# Shaping a minibinder against a bacterial HIT domain-containing protein

The binder covers a patch on a bacterial HIT domain-containing protein where two helical stretches meet several loops. Aromatic and aliphatic side chains share this surface with charged groups and accessible backbone. The binder is a 66-residue miniprotein that approaches it with two helices and the loop between them. All structures and binding outcomes described here are computed predictions, and none has been measured in an experiment.

Target sequence: MSTPDFTLDPRLVKDTVPITSLKICQVLLMQDSSYPWLILVPNIPDLRDIDELNTAQRNQVMAEIDLASKALKTLFAPDKMNVANLGNIVEQLHIHIIARYKTDLAWPGPVWGKRPPVAYEAQALDALVEKLRTALTIA

Starting binder: QPPLPKNAQFVYELIKNFKPSKEAIIRVLIRQGLTEEEIRRVLTRAKASEERIEEIVEEVFRRLRQ

A model of the two together, with the target as the first chain:
Amino acid sequence: MSTPDFTLDPRLVKDTVPITSLKICQVLLMQDSSYPWLILVPNIPDLRDIDELNTAQRNQVMAEIDLASKALKTLFAPDKMNVANLGNIVEQLHIHIIARYKTDLAWPGPVWGKRPPVAYEAQALDALVEKLRTALTIA
Amino acid sequence: QPPLPKNAQFVYELIKNFKPSKEAIIRVLIRQGLTEEEIRRVLTRAKASEERIEEIVEEVFRRLRQ
């Protein structure tokens, strides 16, 4: 019945909390309380780089990046959005969507390598996930 | 002390975790529709100085009057 199965990379599972699924992407929250940081993972097996999406898939992924970016803007009023695909360590295709403030820990640099992740408190994490899920559904 | 209402709790957690600028704090306080009392409770819990609290409250309500 199934095509080649999609399995979320174990390192993404370890480092994130699921928020919701969109039409093509899973939406994950990075477990680093330093930044409002989403990860979108196209639920398509065997993808590494953005150019491996076909045209329809790329259009839909871009629409979901737009939706996620607008949800973060609505909730956090950031000074800037960062959207990035790296993949040097975790090669499974995933797209970072990060709300940035000029006052945040890493400004004006990228968020990587500034300090170790700082966990959310459990109650704060649950509340944030609900707020994000609602914003992504309505947006 | 009673728990903060949900929208106020959200703004408190945003301030504590993400270190937003003063401008971002003001925008989020307005968007979440907090009352003056709720704003003061959030900023006090976030350990803002009395001077900073008054600046933010004044600016929020100045914008709401426009």
């Amino acid at each position: 019945m199934s095509t080649p199965d999609f399995t979320l990379d174990p390192r993404l599972v370890k480092d994130t909390v699921p928020i919701t699924s969109l039409k093509i992407c899973q939406v994950l929250l990075m477990q680093d309380s330093s930044y409002p940081w989403l990860i979108l993972v196209p639920n398509i097996p065997d993808l590494r780089d953005i150019d491996e999406l076909n045209t329809a898939q790329r259009n839909q992924v871009m629409a979901e990046i737009d939706l996620a970016s607008k949800a973060l803007k609505t909730l956090f009023a950031p000074d800037k959005m960062n959207v990035a695909n790296l993949g040097n360590i975790v090669e499974q295709l995933h797209i970072h969507i990060i709300a940035r403030y000029k006052t945040d820990l890493a400004w004006p640099g990228p968020v990587w390598g500034k300090r170790p992740p700082v966990a959310y408190e459990a109650q704060a994490l649950d509340a944030l996930v609900e707020k994000l899920r609602t914003a992504l559904t309505i947006a | 002390q009673p728990p903060l209402p949900k929208n106020a709790q959200f703004v408190y957690e945003l301030i504590k975790n993400f270190k937003p600028s003063k401008e971002a704090i003001i925008r989020v306080l307005i968007r979440q529709g907090l009352t003056e009392e709720e704003i003061r409770r959030v900023l006090t819990r976030a350990k803002a100085s009395e001077e900073r609290i008054e600046e933010i409250v004044e600016e929020v309500f100045r914008r709401l009057r426009q």

In the starting complex, binder helix 1 sets Phe10, Leu14 and Phe18 against target Phe76. The connecting loop runs past target Tyr101 and Thr103, and helix 2 lies along target Lys73 to Ala77. Each variant is made from the incumbent, the best design so far, and its changes carry forward only if it ranks higher.

## The aromatic pocket and helix 1

The first variant carries F18I + P20F, and predicted binding drops sharply. Binder Phe18 normally occupies a pocket lined by target Ser33, Ser34, Tyr35, Pro36, Phe76, Tyr101 and Tyr120, while binder Pro20 rests on Tyr101. The variant cannot be placed reliably on the target. Isoleucine may fill the pocket poorly, or removing proline may loosen the loop.

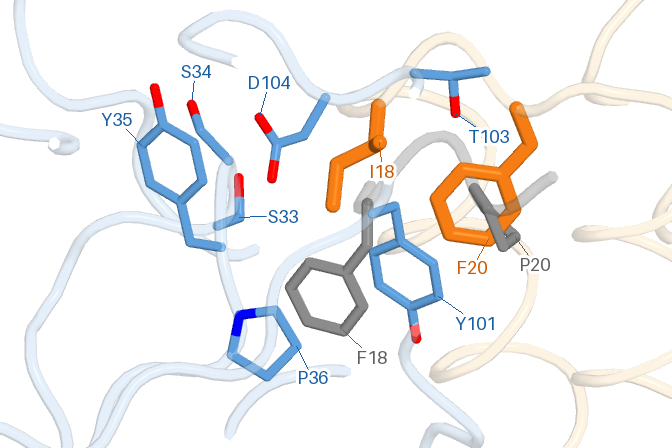
F18I + P20F is shown with old side chains in gray, new ones in orange and target residues, including Tyr35, Pro36 and Tyr101, in blue. Here and below, any dashes link polar atoms that lie close in one sampled model; the text goes by what most predictions agree on, which may be fewer bonds.

There is reason to expect that F18Y + R31N strengthens binding. Binder Tyr18 keeps the pocket contacts and adds a hydrogen bond to target Tyr120. On helix 2, Arg31 hydrogen-bonds to the backbone of target Lys73 and Thr74, whereas the shorter Asn31 bonds only to that of Thr74. Either change could supply the gain, and both enter the new incumbent.

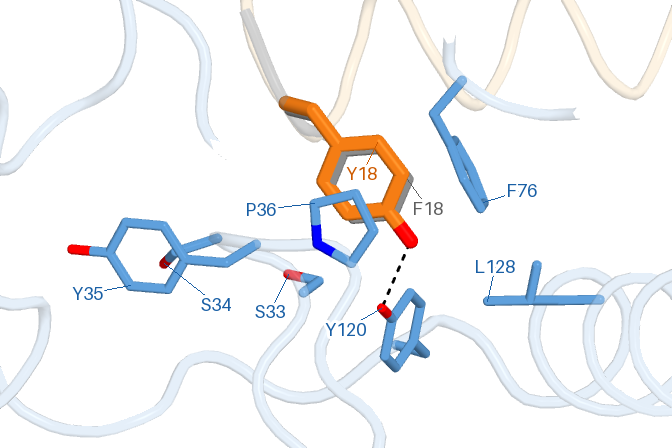
F18Y is shown among target Tyr35, Pro36, Phe76 and Tyr120.

The binder with L14V + K16E is predicted to be comparable to the incumbent, which stays. Valine still meets target Phe76, and binder Phe10 and Tyr18 gain contact with target Leu128, as binder Asn17 does with target Tyr120. Glu16, however, gives up the salt bridge that lysine makes to target Glu121. Better packing and a lost charge pair may cancel.

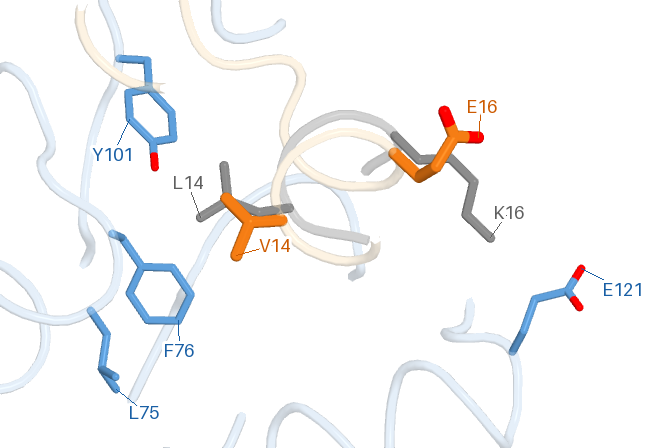
L14V + K16E is shown with target Leu75, Phe76, Tyr101 and Glu121.

## Both helices around target Phe76

Against the incumbent, V28L + N31H is computed to be far worse. Binder Leu28 extends valine's contact with target Phe76 to Ala77, but His31 only grazes target Thr74 and loses the backbone hydrogen bond. The larger side chains may seat helix 2 less well, even though binder Arg27 gains a bond to the backbone of Ala77.

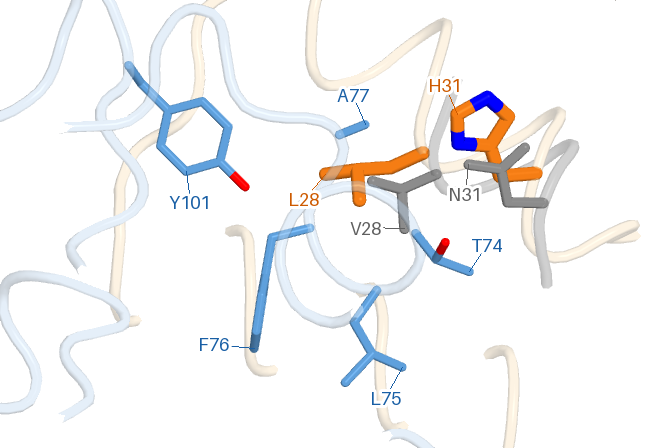
V28L + N31H is shown beside target Thr74, Leu75, Phe76 and Ala77.

With L14Y + R27G, modelled binding falls steeply. Binder Leu14 and Arg27 ordinarily touch target Phe76 and Ala77, respectively, and no dependable complex emerges for the variant. Tyrosine may be too bulky beside Phe76, while glycine both removes a side chain and tends to destabilize a helix.

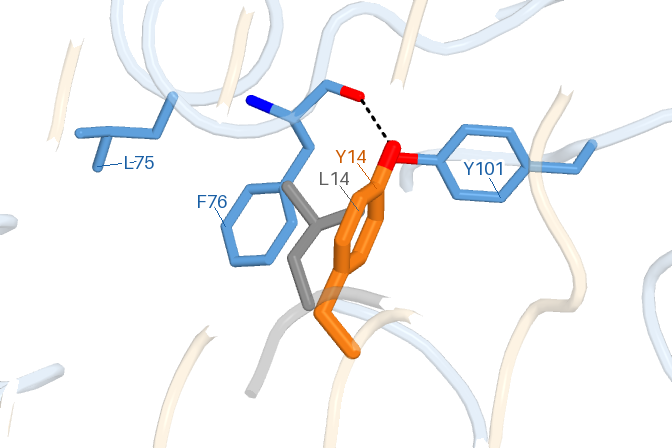
L14Y is shown near target Leu75, Phe76 and Tyr101.

N17S + N31G is expected to make binding much weaker. Binder Ser17 scarcely reaches target Ser33, against which asparagine packs, and Gly31 loses the bond to target Thr74. Shortening these residues appears to cost each helix a foothold.

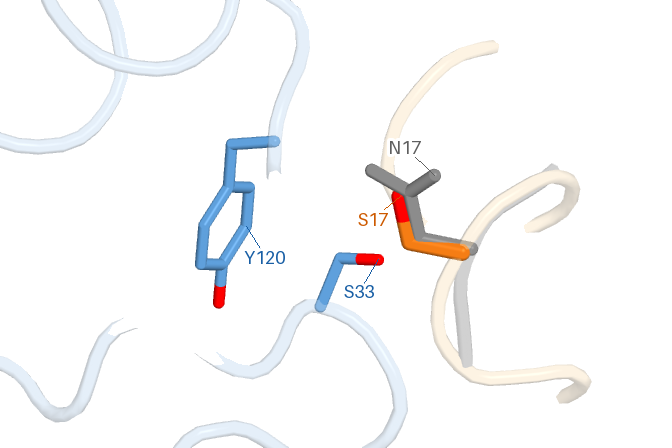
N17S is shown with target Ser33 and Tyr120.

A binder bearing N7R + L14I matches the incumbent in predicted binding and is not kept. On helix 1, Arg7 loses asparagine's hydrogen bond to target Lys131, while Ile14 preserves the contact with target Phe76. Binder Arg27 gains a salt bridge to target Asp79 and a bond to the backbone of target Ala77, which may compensate. Position 14 seems to tolerate several aliphatic shapes.

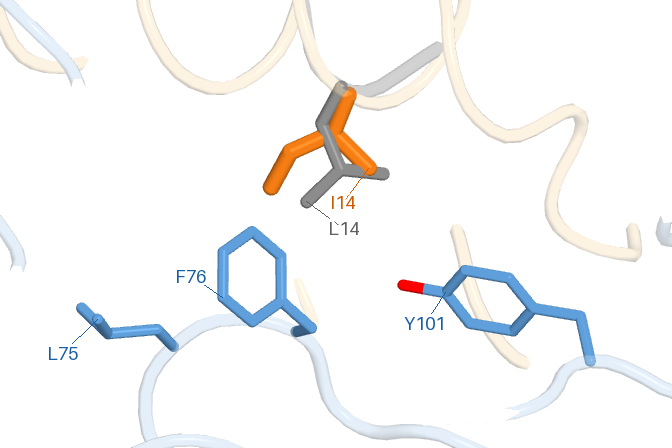
L14I is shown near target Leu75, Phe76 and Tyr101.

## The pocket and its rim

Compared with the incumbent, Y18W + R27M is predicted to be far worse. Binder Tyr18 fills the pocket and Arg27 lies against target Ala77, but their replacements yield no trustworthy arrangement. Tryptophan's double ring may exceed the available space, although methionine could share the blame.

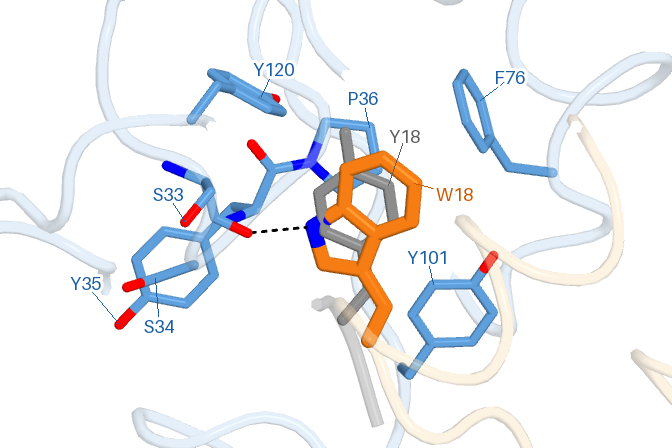
Y18W is shown among target Tyr35, Phe76, Tyr101 and Tyr120.

With E13S + N31S, computed binding holds steady, and the incumbent remains. Replacing binder Glu13 removes a negative charge near target Glu121 but also most of the contact with target Ala124. Binder Ser31 merely brushes target Thr74, without asparagine's hydrogen bond. Relief of repulsion may offset these losses.

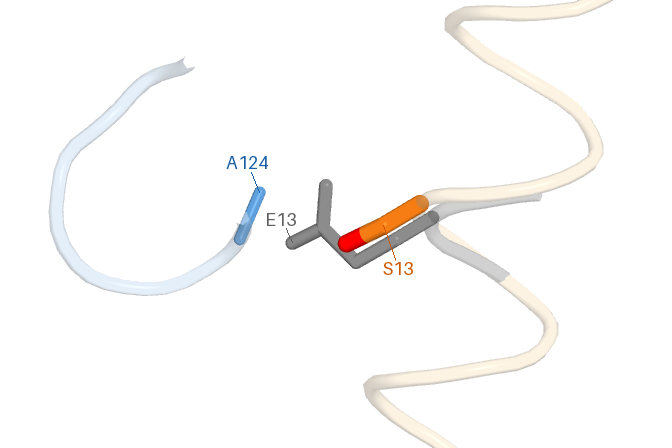
E13S is shown beside target Ala124.

There is reason to expect that Y18F + Q32H makes binding neither stronger nor weaker, so it is set aside. Binder Phe18 fills the same pocket without bonding to target Tyr120. On helix 2, His32 exchanges glutamine's hydrogen bond to target Lys131 for packing and a backbone bond at target Leu75, and Arg27 again pairs with target Asp79. The tyrosine hydroxyl looks dispensable in this setting.

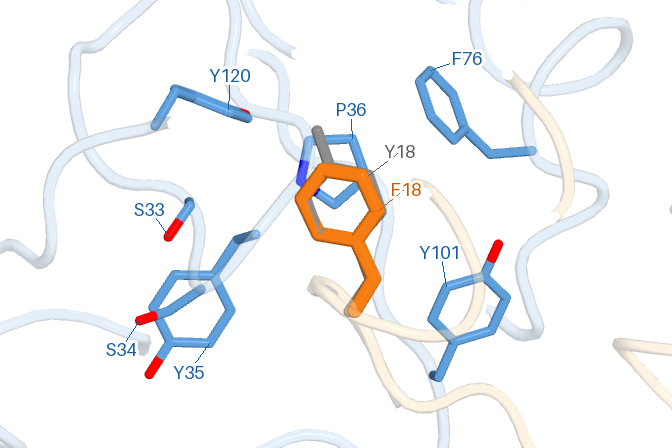
Y18F is shown with target Tyr35, Pro36, Phe76 and Tyr120.

The variant with N17H + S21L is modelled as a much weaker binder than the incumbent. Binder Asn17 normally rests on target Ser33, and Ser21 in the loop forms a backbone hydrogen bond with target Thr103. The variant's placement is too uncertain for contacts to explain the result, though crowding at the rim and a disturbed loop are both plausible.

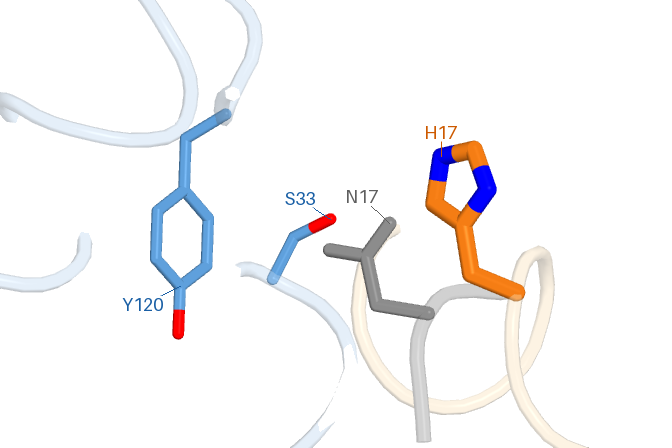
N17H, laid onto the earlier design's pose, is shown with target Ser33 and Tyr120.

Relative to the incumbent, Y18F + A24L comes out far worse in the prediction, with no reliable bound position. Because the pocket accepts phenylalanine in other designs, suspicion falls on binder position 24. Alanine there lies against target Tyr101, and leucine may hold helix 2 away from the surface.

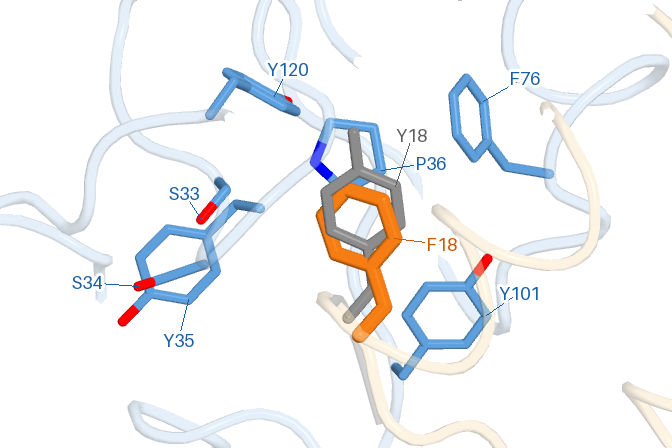
Y18F is shown among target Pro36, Phe76, Tyr101 and Tyr120.

With L14V + N17T, predicted binding rises, and the variant becomes the incumbent. Binder Val14 retains target Phe76, while Thr17 touches target Tyr120 as well as Ser33. Binder Phe10 and Tyr18 reach target Leu128, and binder Glu13 no longer sits near target Glu121, although the loop loses its backbone bonds to target Thr103. Similar gains accompany L14V + K16E, suggesting that valine lets helix 1 settle differently. The advantage here may come from threonine, from keeping binder Lys16, or from both.

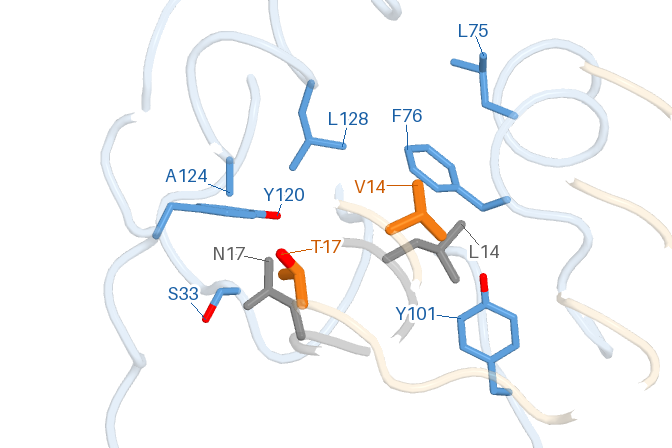
L14V + N17T is shown with target Ser33, Phe76, Tyr120 and Leu128.

## Helix 2 and the flanks of the pocket

Y18F + Q32M is expected to make binding stronger, and both changes carry forward. Binder Phe18 gives up the hydrogen bond to target Tyr120 but touches target Tyr101, which Tyr18 in the previous incumbent no longer reaches. Binder Met32 trades the polar link to target Lys131 for packing against target Thr74 and Leu75. A flexible, nonpolar chain plausibly suits this spot, though the effects of the two changes are not separated.

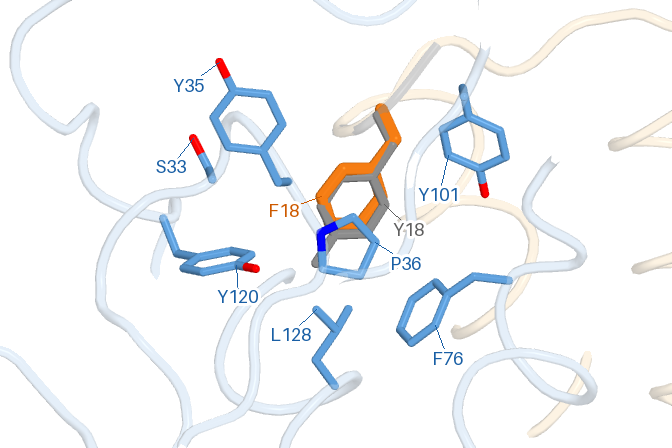
Y18F is shown among target Phe76, Tyr101, Tyr120 and Leu128.

The binder with A24V + V28T is predicted to be weaker than the incumbent. Its Val24 still meets target Tyr101, but Thr28 only skims target Leu75, Phe76 and Ala77. Threonine replaces one of valine's methyl groups with a hydroxyl, probably a poor partner for Phe76, and extra bulk at position 24 may contribute. A salt bridge from binder Arg27 to target Asp79 does not rescue the variant.

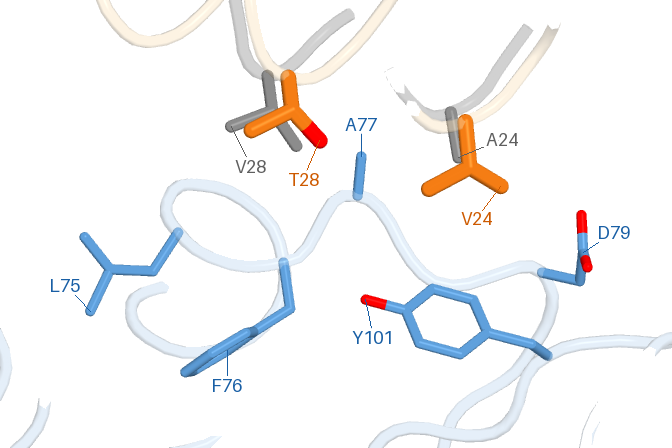
A24V + V28T is shown beside target Leu75, Phe76, Ala77 and Tyr101.

Set against the incumbent, L4F + M32L is computed to be equivalent and is not adopted. Binder position 4, in a loop, makes no lasting target contact with either side chain. Leu32 leans on target Lys131 instead of Thr74 and Leu75, apparently an even exchange.

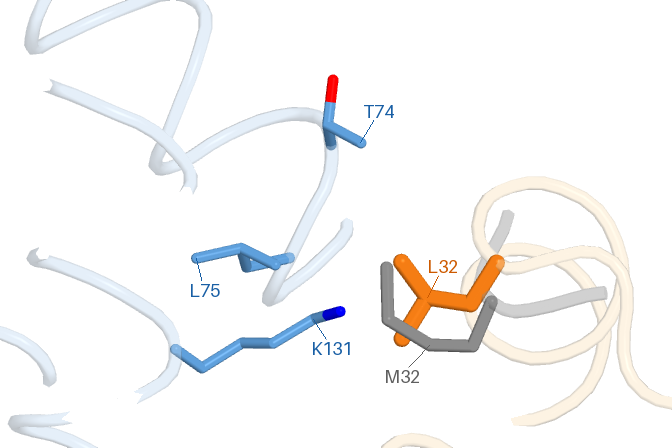
M32L is shown with target Thr74, Leu75 and Lys131.

With T17Q + M32V, modelled binding drops sharply. Binder Gln17 keeps target Tyr120 but leaves Ser33 for Ala124, while the short Val32 loses target Thr74 and Leu75 and hardly reaches Lys131. Binder Glu13 also parts from target Gln123 and Ala127, and binder Ala24 from target Tyr101, suggesting a shift across the interface.

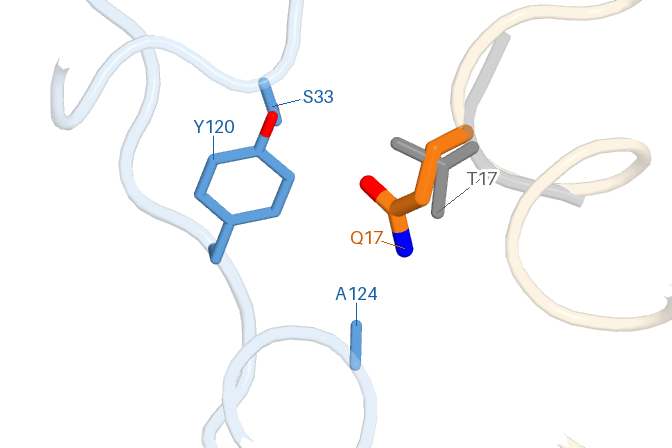
T17Q is shown near target Ser33, Tyr120 and Ala124.

## The whole interface

The best design overall is the incumbent established by Y18F + Q32M. It differs from the start by L14V + N17T + R31N + Q32M, ranks far above it in predicted binding, and has a confidently modelled interface.

Final binder: QPPLPKNAQFVYEVIKTFKPSKEAIIRVLINMGLTEEEIRRVLTRAKASEERIEEIVEEVFRRLRQ

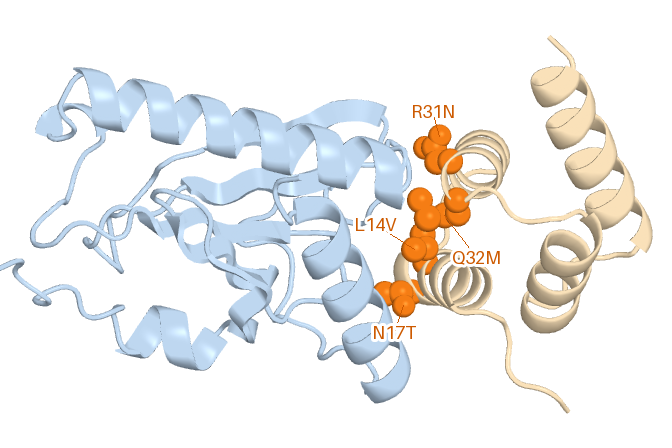
The whole final complex is shown with the target in pale blue, the binder in pale orange and side chains that differ from the start as orange spheres.

The predictions favor a binder built around a single aromatic ring at position 18, phenylalanine or tyrosine, in the pocket bounded by target Tyr35, Pro36, Phe76 and Tyr120. Binder Phe10, a modest aliphatic residue at 14 and Val28 complete the nonpolar cover over target Phe76, while the small Ala24 and Pro20 lie against target Tyr101.

Around this core, the favored binder has threonine at 17, asparagine at 31 to bond with the backbone of target Thr74, and methionine or leucine at 32. Its Lys6 and Lys16 pair with target Glu130 and Glu121, and its Asn7 bonds to target Lys131.

Because the changes come in pairs, the cautions about single binder positions are inferences. The predictions argue against isoleucine or tryptophan at 18, tyrosine at 14, added bulk at 24, leucine or threonine at 28, and glycine in helix 2. They also disfavor serine, histidine or glutamine at 17, histidine at 31, valine at 32, and large nonpolar replacements in the connecting loop.